Client: The site I'm looking at has a lone glutamate on a helix, next to a patch of leucines and isoleucines. It belongs to a bacterial four helix bundle protein, and I have a 64-residue minibinder against it.

Target sequence: MFIPGICLCDCVGDGVSECVGEQKISDPTQLEVYKMAHELTILIYKLTANFPKEELFGLSSQMKRAASSICANLMEGSYRNNTKEFRQFCGIARGSAGELKYFLILSSDLGYLDKNIAMGLITKTDTISKMIYGLIKSLERKI

Starting binder: GEEEQDLSLIVALIMGNPEAKEAVENGKLLSKELKEELIKSLSKYFSEEEIEEAFEYLDKKAQQ

Predicted complex (target, then binder):
Amino acid sequence: MFIPGICLCDCVGDGVSECVGEQKISDPTQLEVYKMAHELTILIYKLTANFPKEELFGLSSQMKRAASSICANLMEGSYRNNTKEFRQFCGIARGSAGELKYFLILSSDLGYLDKNIAMGLITKTDTISKMIYGLIKSLERKI
Amino acid sequence: GEEEQDLSLIVALIMGNPEAKEAVENGKLLSKELKEELIKSLSKYFSEEEIEEAFEYLDKKAQQ
């Protein structure tokens, strides 16, 4: 059972054995950071469709890969059913956010992406990165 | 459906603009000048009808 933005471990602190909060992470699509990253990915797909055709297998492809990798790694980590591995995949997801941030800067500097739009997407990417970092720190306390 | 998803995406893009975010968070309407600038940027990707719908949504939310 998932509730958006809810603690990953409901049983902690009741005086019983530590609940495997990972049983509450079985569907990461309920995480706010996942929802934000998925929305960002859809935006990247829509916006890169207007890039020059010579970028189809270059910057366009790289940006779509980096964006989608955020959610893909959160999903893969959750299917490993292991807190240590989930944290590792969250780390990879955060790395993809950093990579996407660079591509957004580059796309703006090359004139492919509107400066105002790029600025907003960079801000959203930074928020996602901070939220994943918070998730990583929460998971580290449980390892 | 797809129009509701586009509205959410357009709103997300508009709220990425610091001036727009500040206005909405302070319960203020988006200025005409800001709307014109945003339409110029967003119309490359979305129809003006969809963009205007997003402005109406944000203006209504700011007044609540």

How does the binder sit?

Consultant: The structures here are models, so read every effect on binding as a prediction, not a measurement. On the binder's first helix, Ser8 hydrogen-bonds to that glutamate, target Glu39. Binder Leu9 and Leu13 lie against target Leu43, with Leu13 also reaching Leu121. From the binder's third helix, Glu37 and Ser41 hydrogen-bond to target Asn116 and Asp114 respectively, while Leu42 rests on target Ile117. We compare each mutant with the incumbent, the best design so far.

Client: What does A12H do, on the binder's first helix?

Consultant: Predicted affinity decreases. Ala12 only grazes target Glu39 and Lys124, and with histidine there the binder has no reliable placement. The ring may be awkward to fit between them. Alanine stays.

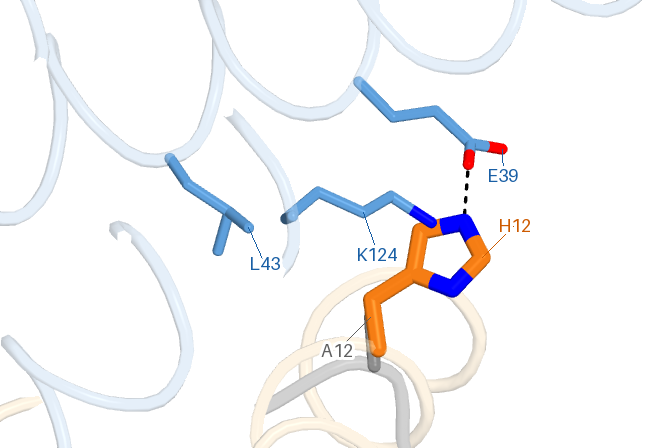
A12H beside target Glu39, Leu43 and Lys124, with the old side chain gray, the new one orange and target residues blue. Only one of the repeated predictions is pictured each time, with dashes for its possible hydrogen bonds; the discussion ignores those that don't recur across predictions.

Client: And L13Q, next door?

Consultant: That mutant ranks far worse. Leu13 nestles against target Leu43 and Leu121, whereas the glutamine version yields no dependable complex. A polar amide probably pays to shed its water and finds no hydrogen-bond partner among those leucines.

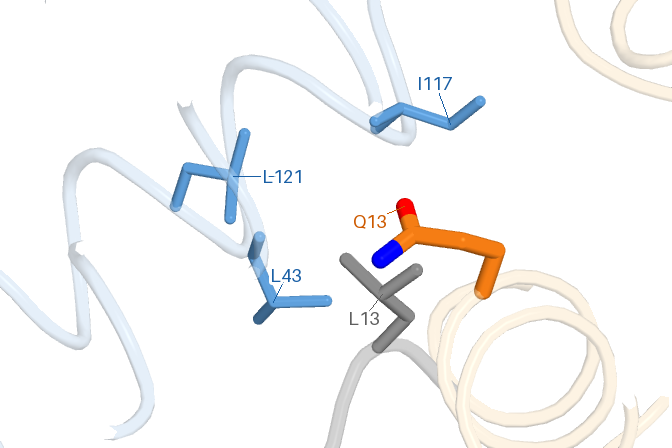
L13Q with target Leu43, Ile117 and Leu121.

Client: What about Q5R, near the start of that helix?

Consultant: Predicted affinity rises, and this becomes the incumbent. Arginine just brushes target Ile42, as glutamine did. The new contacts are elsewhere: binder Tyr45 now leans on target Asp114 and hydrogen-bonds to its backbone. A positive charge near target Glu39 may help, but the local contacts don't explain the gain.

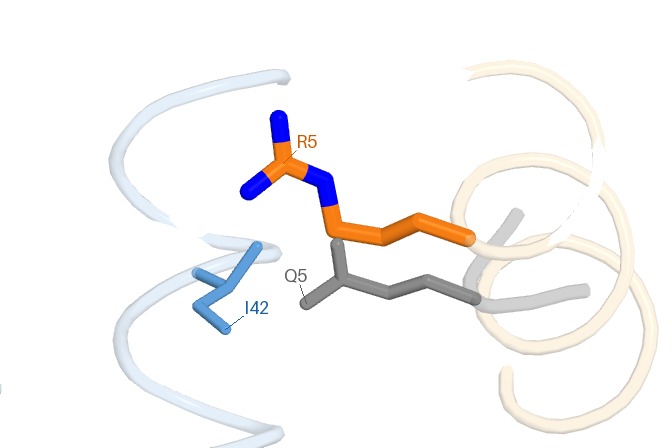
Q5R with target Ile42.

Client: How does I39K fare, on the binder's third helix?

Consultant: Predicted affinity is essentially unchanged. Neither isoleucine nor lysine keeps any lasting contact with the target, which probably explains why such different side chains are tolerated. The incumbent keeps Ile39.

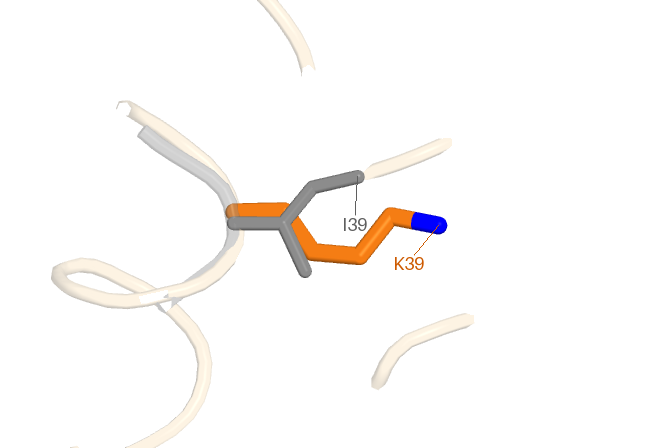
I39K, with no target residue close enough to be drawn.

Client: Suppose we make L13S.

Consultant: It brings a large predicted loss. In the incumbent, Leu13 touches target Leu43, Ile117 and Leu121; with serine, the binding arrangement becomes uncertain. Serine is both short and polar, so it would likely leave that greasy surface uncovered.

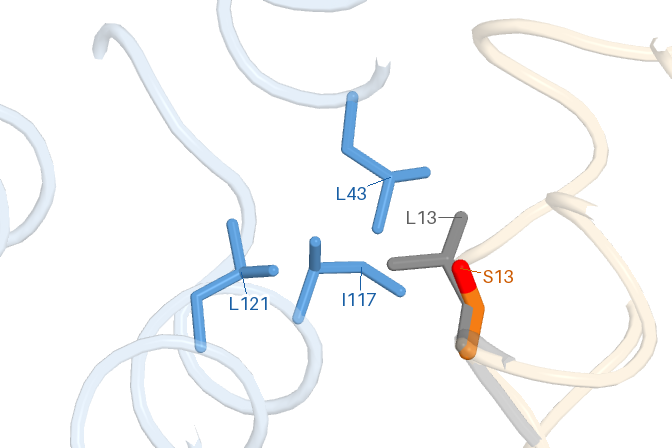
L13S laid onto the earlier design's pose, with target Leu43, Ile117 and Leu121.

Client: What happens with L42M, on the third helix?

Consultant: The mutant ranks worse. Binder Leu42 sits against target Ile117, which methionine only skims, and a salt bridge the incumbent makes between binder Lys44 and target Asp114 disappears. Both side chains are hydrophobic, but branched leucine seems to fit here better than a flexible, unbranched chain. Leucine remains.

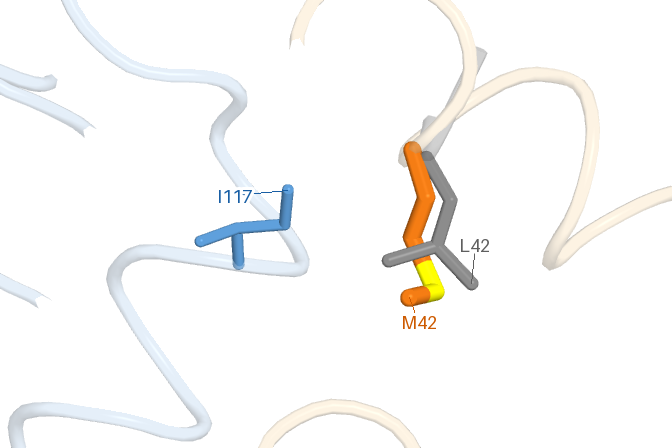
L42M with target Ile117.

Client: And S41R, one residue earlier?

Consultant: Predicted affinity falls sharply. Ser41 hydrogen-bonds to target Asp114 and Asn116 while tucked against Ile117. Arginine could in principle pair with the aspartate, yet this mutant settles into no clear position. I infer that the space suits a small hydroxyl and cannot take a long side chain.

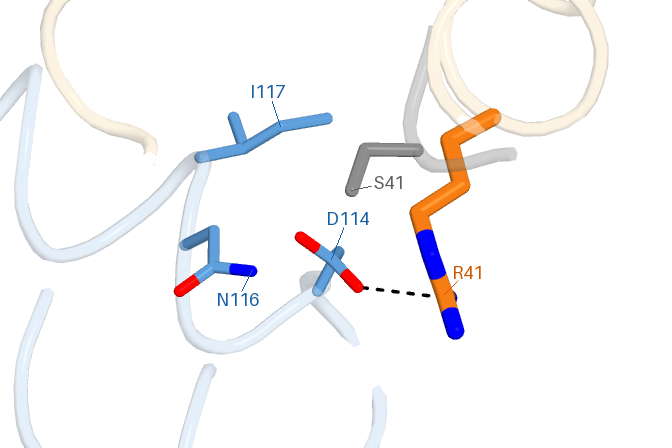
S41R with target Asp114, Asn116 and Ile117.

Client: What is the outcome for A12K?

Consultant: A large predicted loss. In the incumbent, Ala12 rests against target Glu39, and the lysine mutant has no trustworthy fit. The glutamate offers an opposite charge, but target Lys124 is close too, so repulsion or the cost of confining a charged group may dominate.

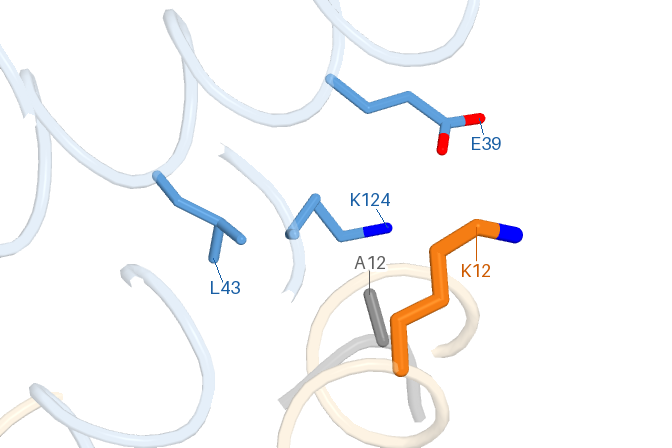
A12K with target Glu39, Leu43 and Lys124.

Client: How about L9F, on the first helix?

Consultant: Predicted affinity increases, so phenylalanine joins Arg5 in the incumbent. Leu9 was contacting target Ile42 and Leu43; the ring covers both and extends to Glu39. Binder Arg5 also settles onto target Ile42, Leu13 reaches target Gly120, and the backbone of binder Gly16 hydrogen-bonds to target Thr123. The broader side chain appears to seat the whole helix more closely.

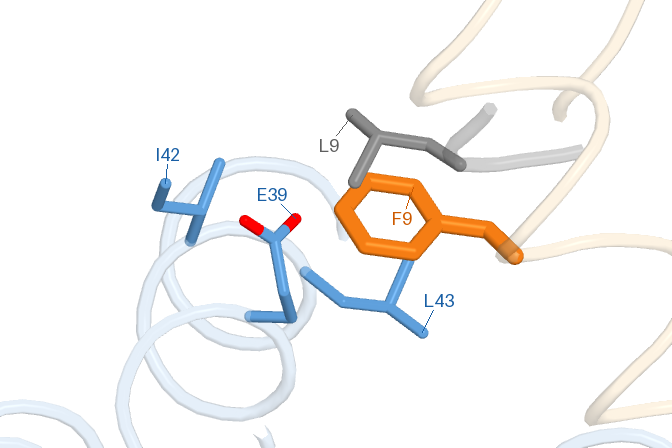
L9F with target Glu39, Ile42 and Leu43.

Client: What does F46M give, in the loop after the third helix?

Consultant: It ranks much worse, so Phe46 stays. The binder's ring lies against target Lys46, and with methionine no convincing complex emerges. A lysine has a long hydrocarbon stem, which a flat, rigid ring plausibly covers better than a slender chain can.

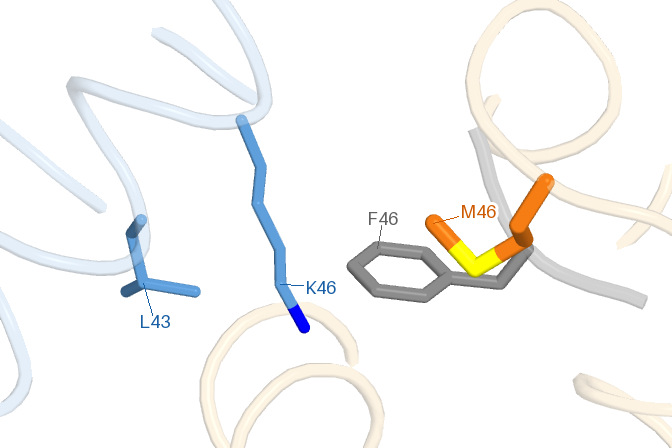
F46M with target Leu43 and Lys46.

Client: And if we make S41Y?

Consultant: Predicted affinity decreases steeply. Ser41 fits against target Asn116 and Ile117 and hydrogen-bonds to Asp114 and Asn116, while tyrosine leaves the binder's placement in doubt. It retains a hydroxyl, but at the far end of a bulky ring. Together with arginine, this suggests a size limit.

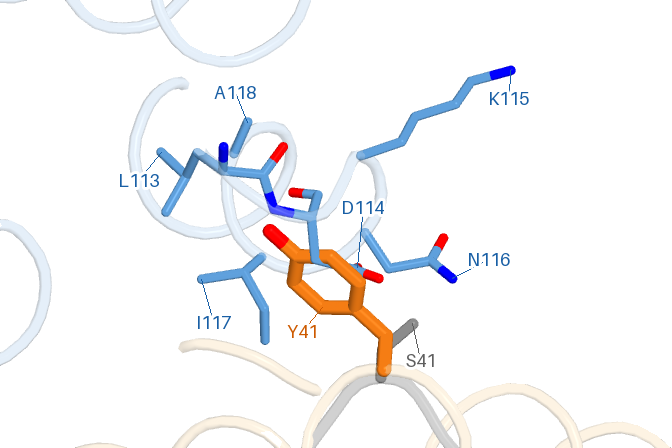
S41Y laid onto the earlier design's pose, with target Leu113, Asp114, Lys115, Asn116, Ile117 and Ala118.

Client: What about N17Q, in the loop after the first helix?

Consultant: That is a predicted loss. Asn17 lightly touches target Asn116 and Met119, and the longer glutamine forms a hydrogen bond to the Asn116 backbone. However, binder Ser41 stops pressing against Asn116, and Tyr45 loses both its packing and its backbone hydrogen bond at target Asp114. The new bond seems to come at the third helix's expense, so we keep asparagine.

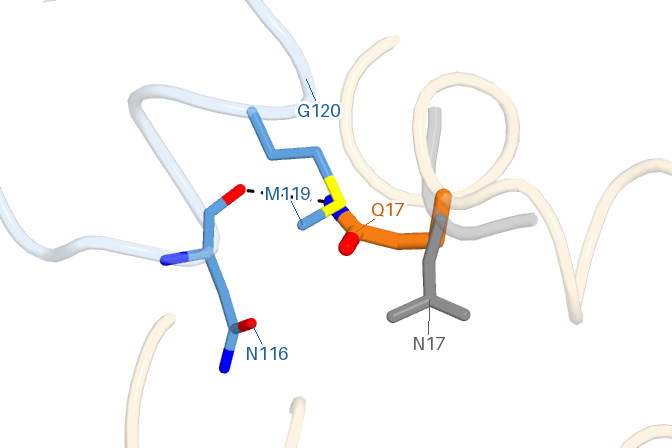
N17Q with target Asn116, Met119 and Gly120.

Client: How does R5E compare?

Consultant: It ranks far worse. In the current incumbent, Arg5 lies along target Glu39 and Ile42 and forms a salt bridge with the glutamate. After the charge reversal, there is no well-defined binding mode. Repulsion between the glutamates is the likely cause, consistent with arginine outranking neutral glutamine earlier.

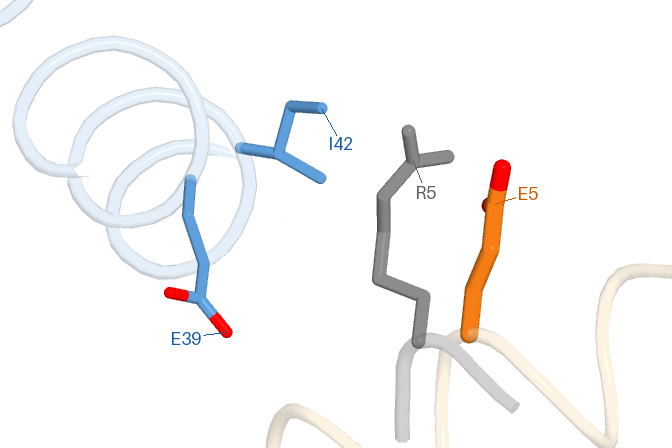
R5E with target Glu39 and Ile42.

Client: And L13V?

Consultant: Predicted affinity falls a long way. Leu13 spans target Leu43, Ile117, Gly120 and Leu121, but valine retains only Ile117. Binder Phe9 picks up target Leu121 while losing Glu39 and Ile42, and the bond from binder Gly16 to target Thr123 goes. Considering glutamine and serine too, this position appears to need both leucine's hydrophobicity and its reach.

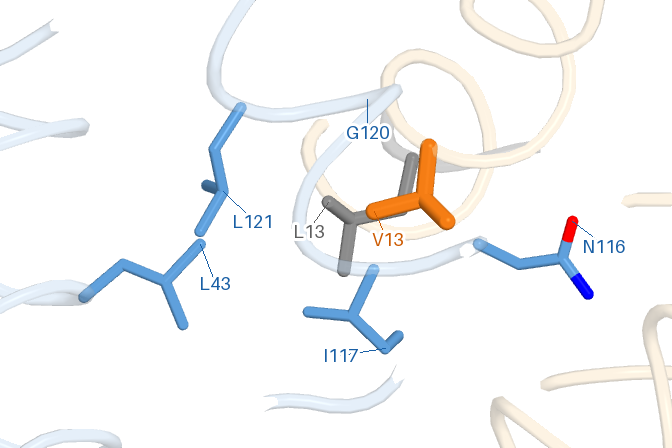
L13V with target Leu43, Asn116, Ile117, Gly120 and Leu121.

Client: What comes of F9H?

Consultant: A predicted gain, and His9 is carried forward with Arg5. Like phenylalanine, histidine lies against target Ile42 and Leu43. Where phenylalanine simply touched Glu39, histidine hydrogen-bonds to both its side chain and its backbone. A ring with polar nitrogens seems well matched to this border between hydrophobic and charged surface.

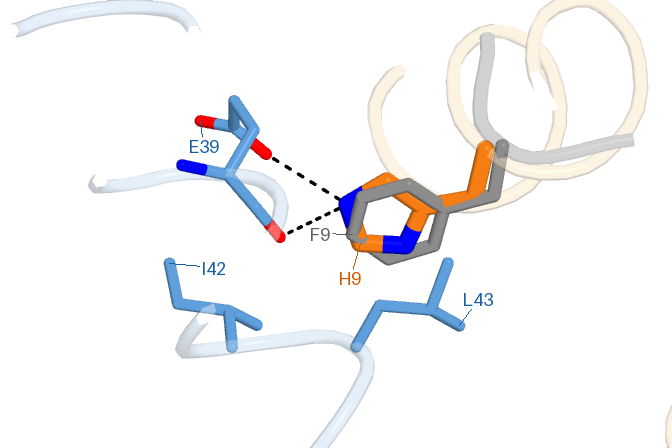
F9H with target Glu39, Ile42 and Leu43.

Client: What does S8R do, right beside it?

Consultant: Predicted affinity decreases greatly. In this incumbent Ser8 has no persistent target contact, and arginine adds a salt bridge to target Glu39. But binder Lys44 and Tyr45 lose their packing against target Asp114, and Tyr45's hydrogen bond to that backbone goes too. Reaching the glutamate may tilt the binder away from the other side of the site. Serine stays.

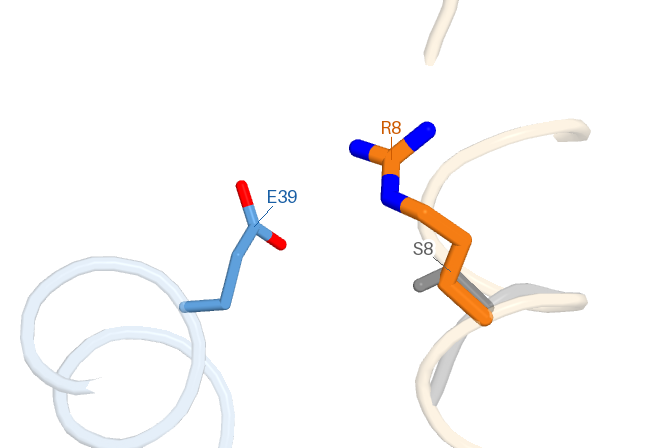
S8R with target Glu39.

Client: And A12I?

Consultant: It ranks about level with the incumbent, which stands. Isoleucine makes real contact with target Lys124, where alanine only came close. Meanwhile binder Asn17 loses target Met119, Lys44 loses its packing on target Asp114, and Tyr45 loses its bond to that residue's backbone. These effects may cancel. Size alone therefore seems not to explain the histidine and lysine results; polarity may matter, although those changes were made on earlier incumbents.

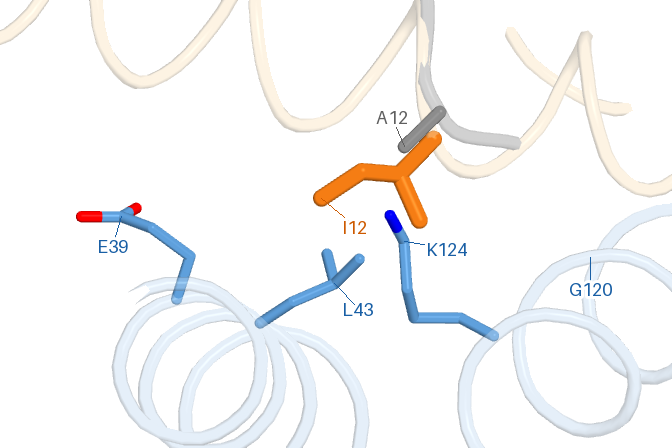
A12I with target Glu39, Leu43, Gly120 and Lys124.

Client: Which design comes out best overall?

Consultant: The one carrying Q5R and L9H, the latter reached by way of phenylalanine. It ranks far better than the start, and its interface is modeled with confidence.

Final binder: GEEERDLSHIVALIMGNPEAKEAVENGKLLSKELKEELIKSLSKYFSEEEIEEAFEYLDKKAQQ

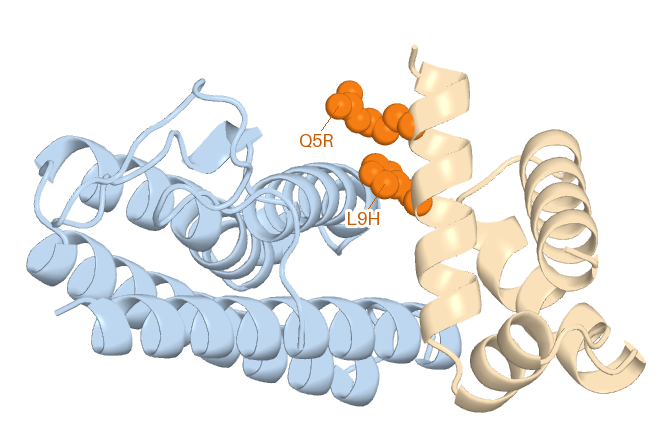
The final complex, with the target pale blue, the binder pale orange and the side chains that differ from the start as orange spheres.

Client: So what does this target want from a binder?

Consultant: On the binder's first helix, the predictions favor arginine at position 5, pairing with target Glu39, and histidine at 9, bonding to that glutamate while covering Ile42 and Leu43. Position 13 needs a hydrophobic side chain with leucine's reach, to span target Leu43, Ile117, Gly120 and Leu121.

On the third helix, they favor a small serine at 41 to bond with target Asp114 and Asn116, and leucine at 42 against Ile117. In the following loop, phenylalanine at 46 suits target Lys46. Binder Glu37 bonds to target Asn116, and Lys44 and Tyr45 hold Asp114, though none of those binder residues is itself varied.

The predictions argue against a negative charge at binder position 5, polar or shorter side chains at 13, histidine or lysine at 12, bulk at 41, and methionine at 42 or 46. They also disfavor arginine at 8 and glutamine at 17, where a new polar bond comes with lost contacts around target Asp114.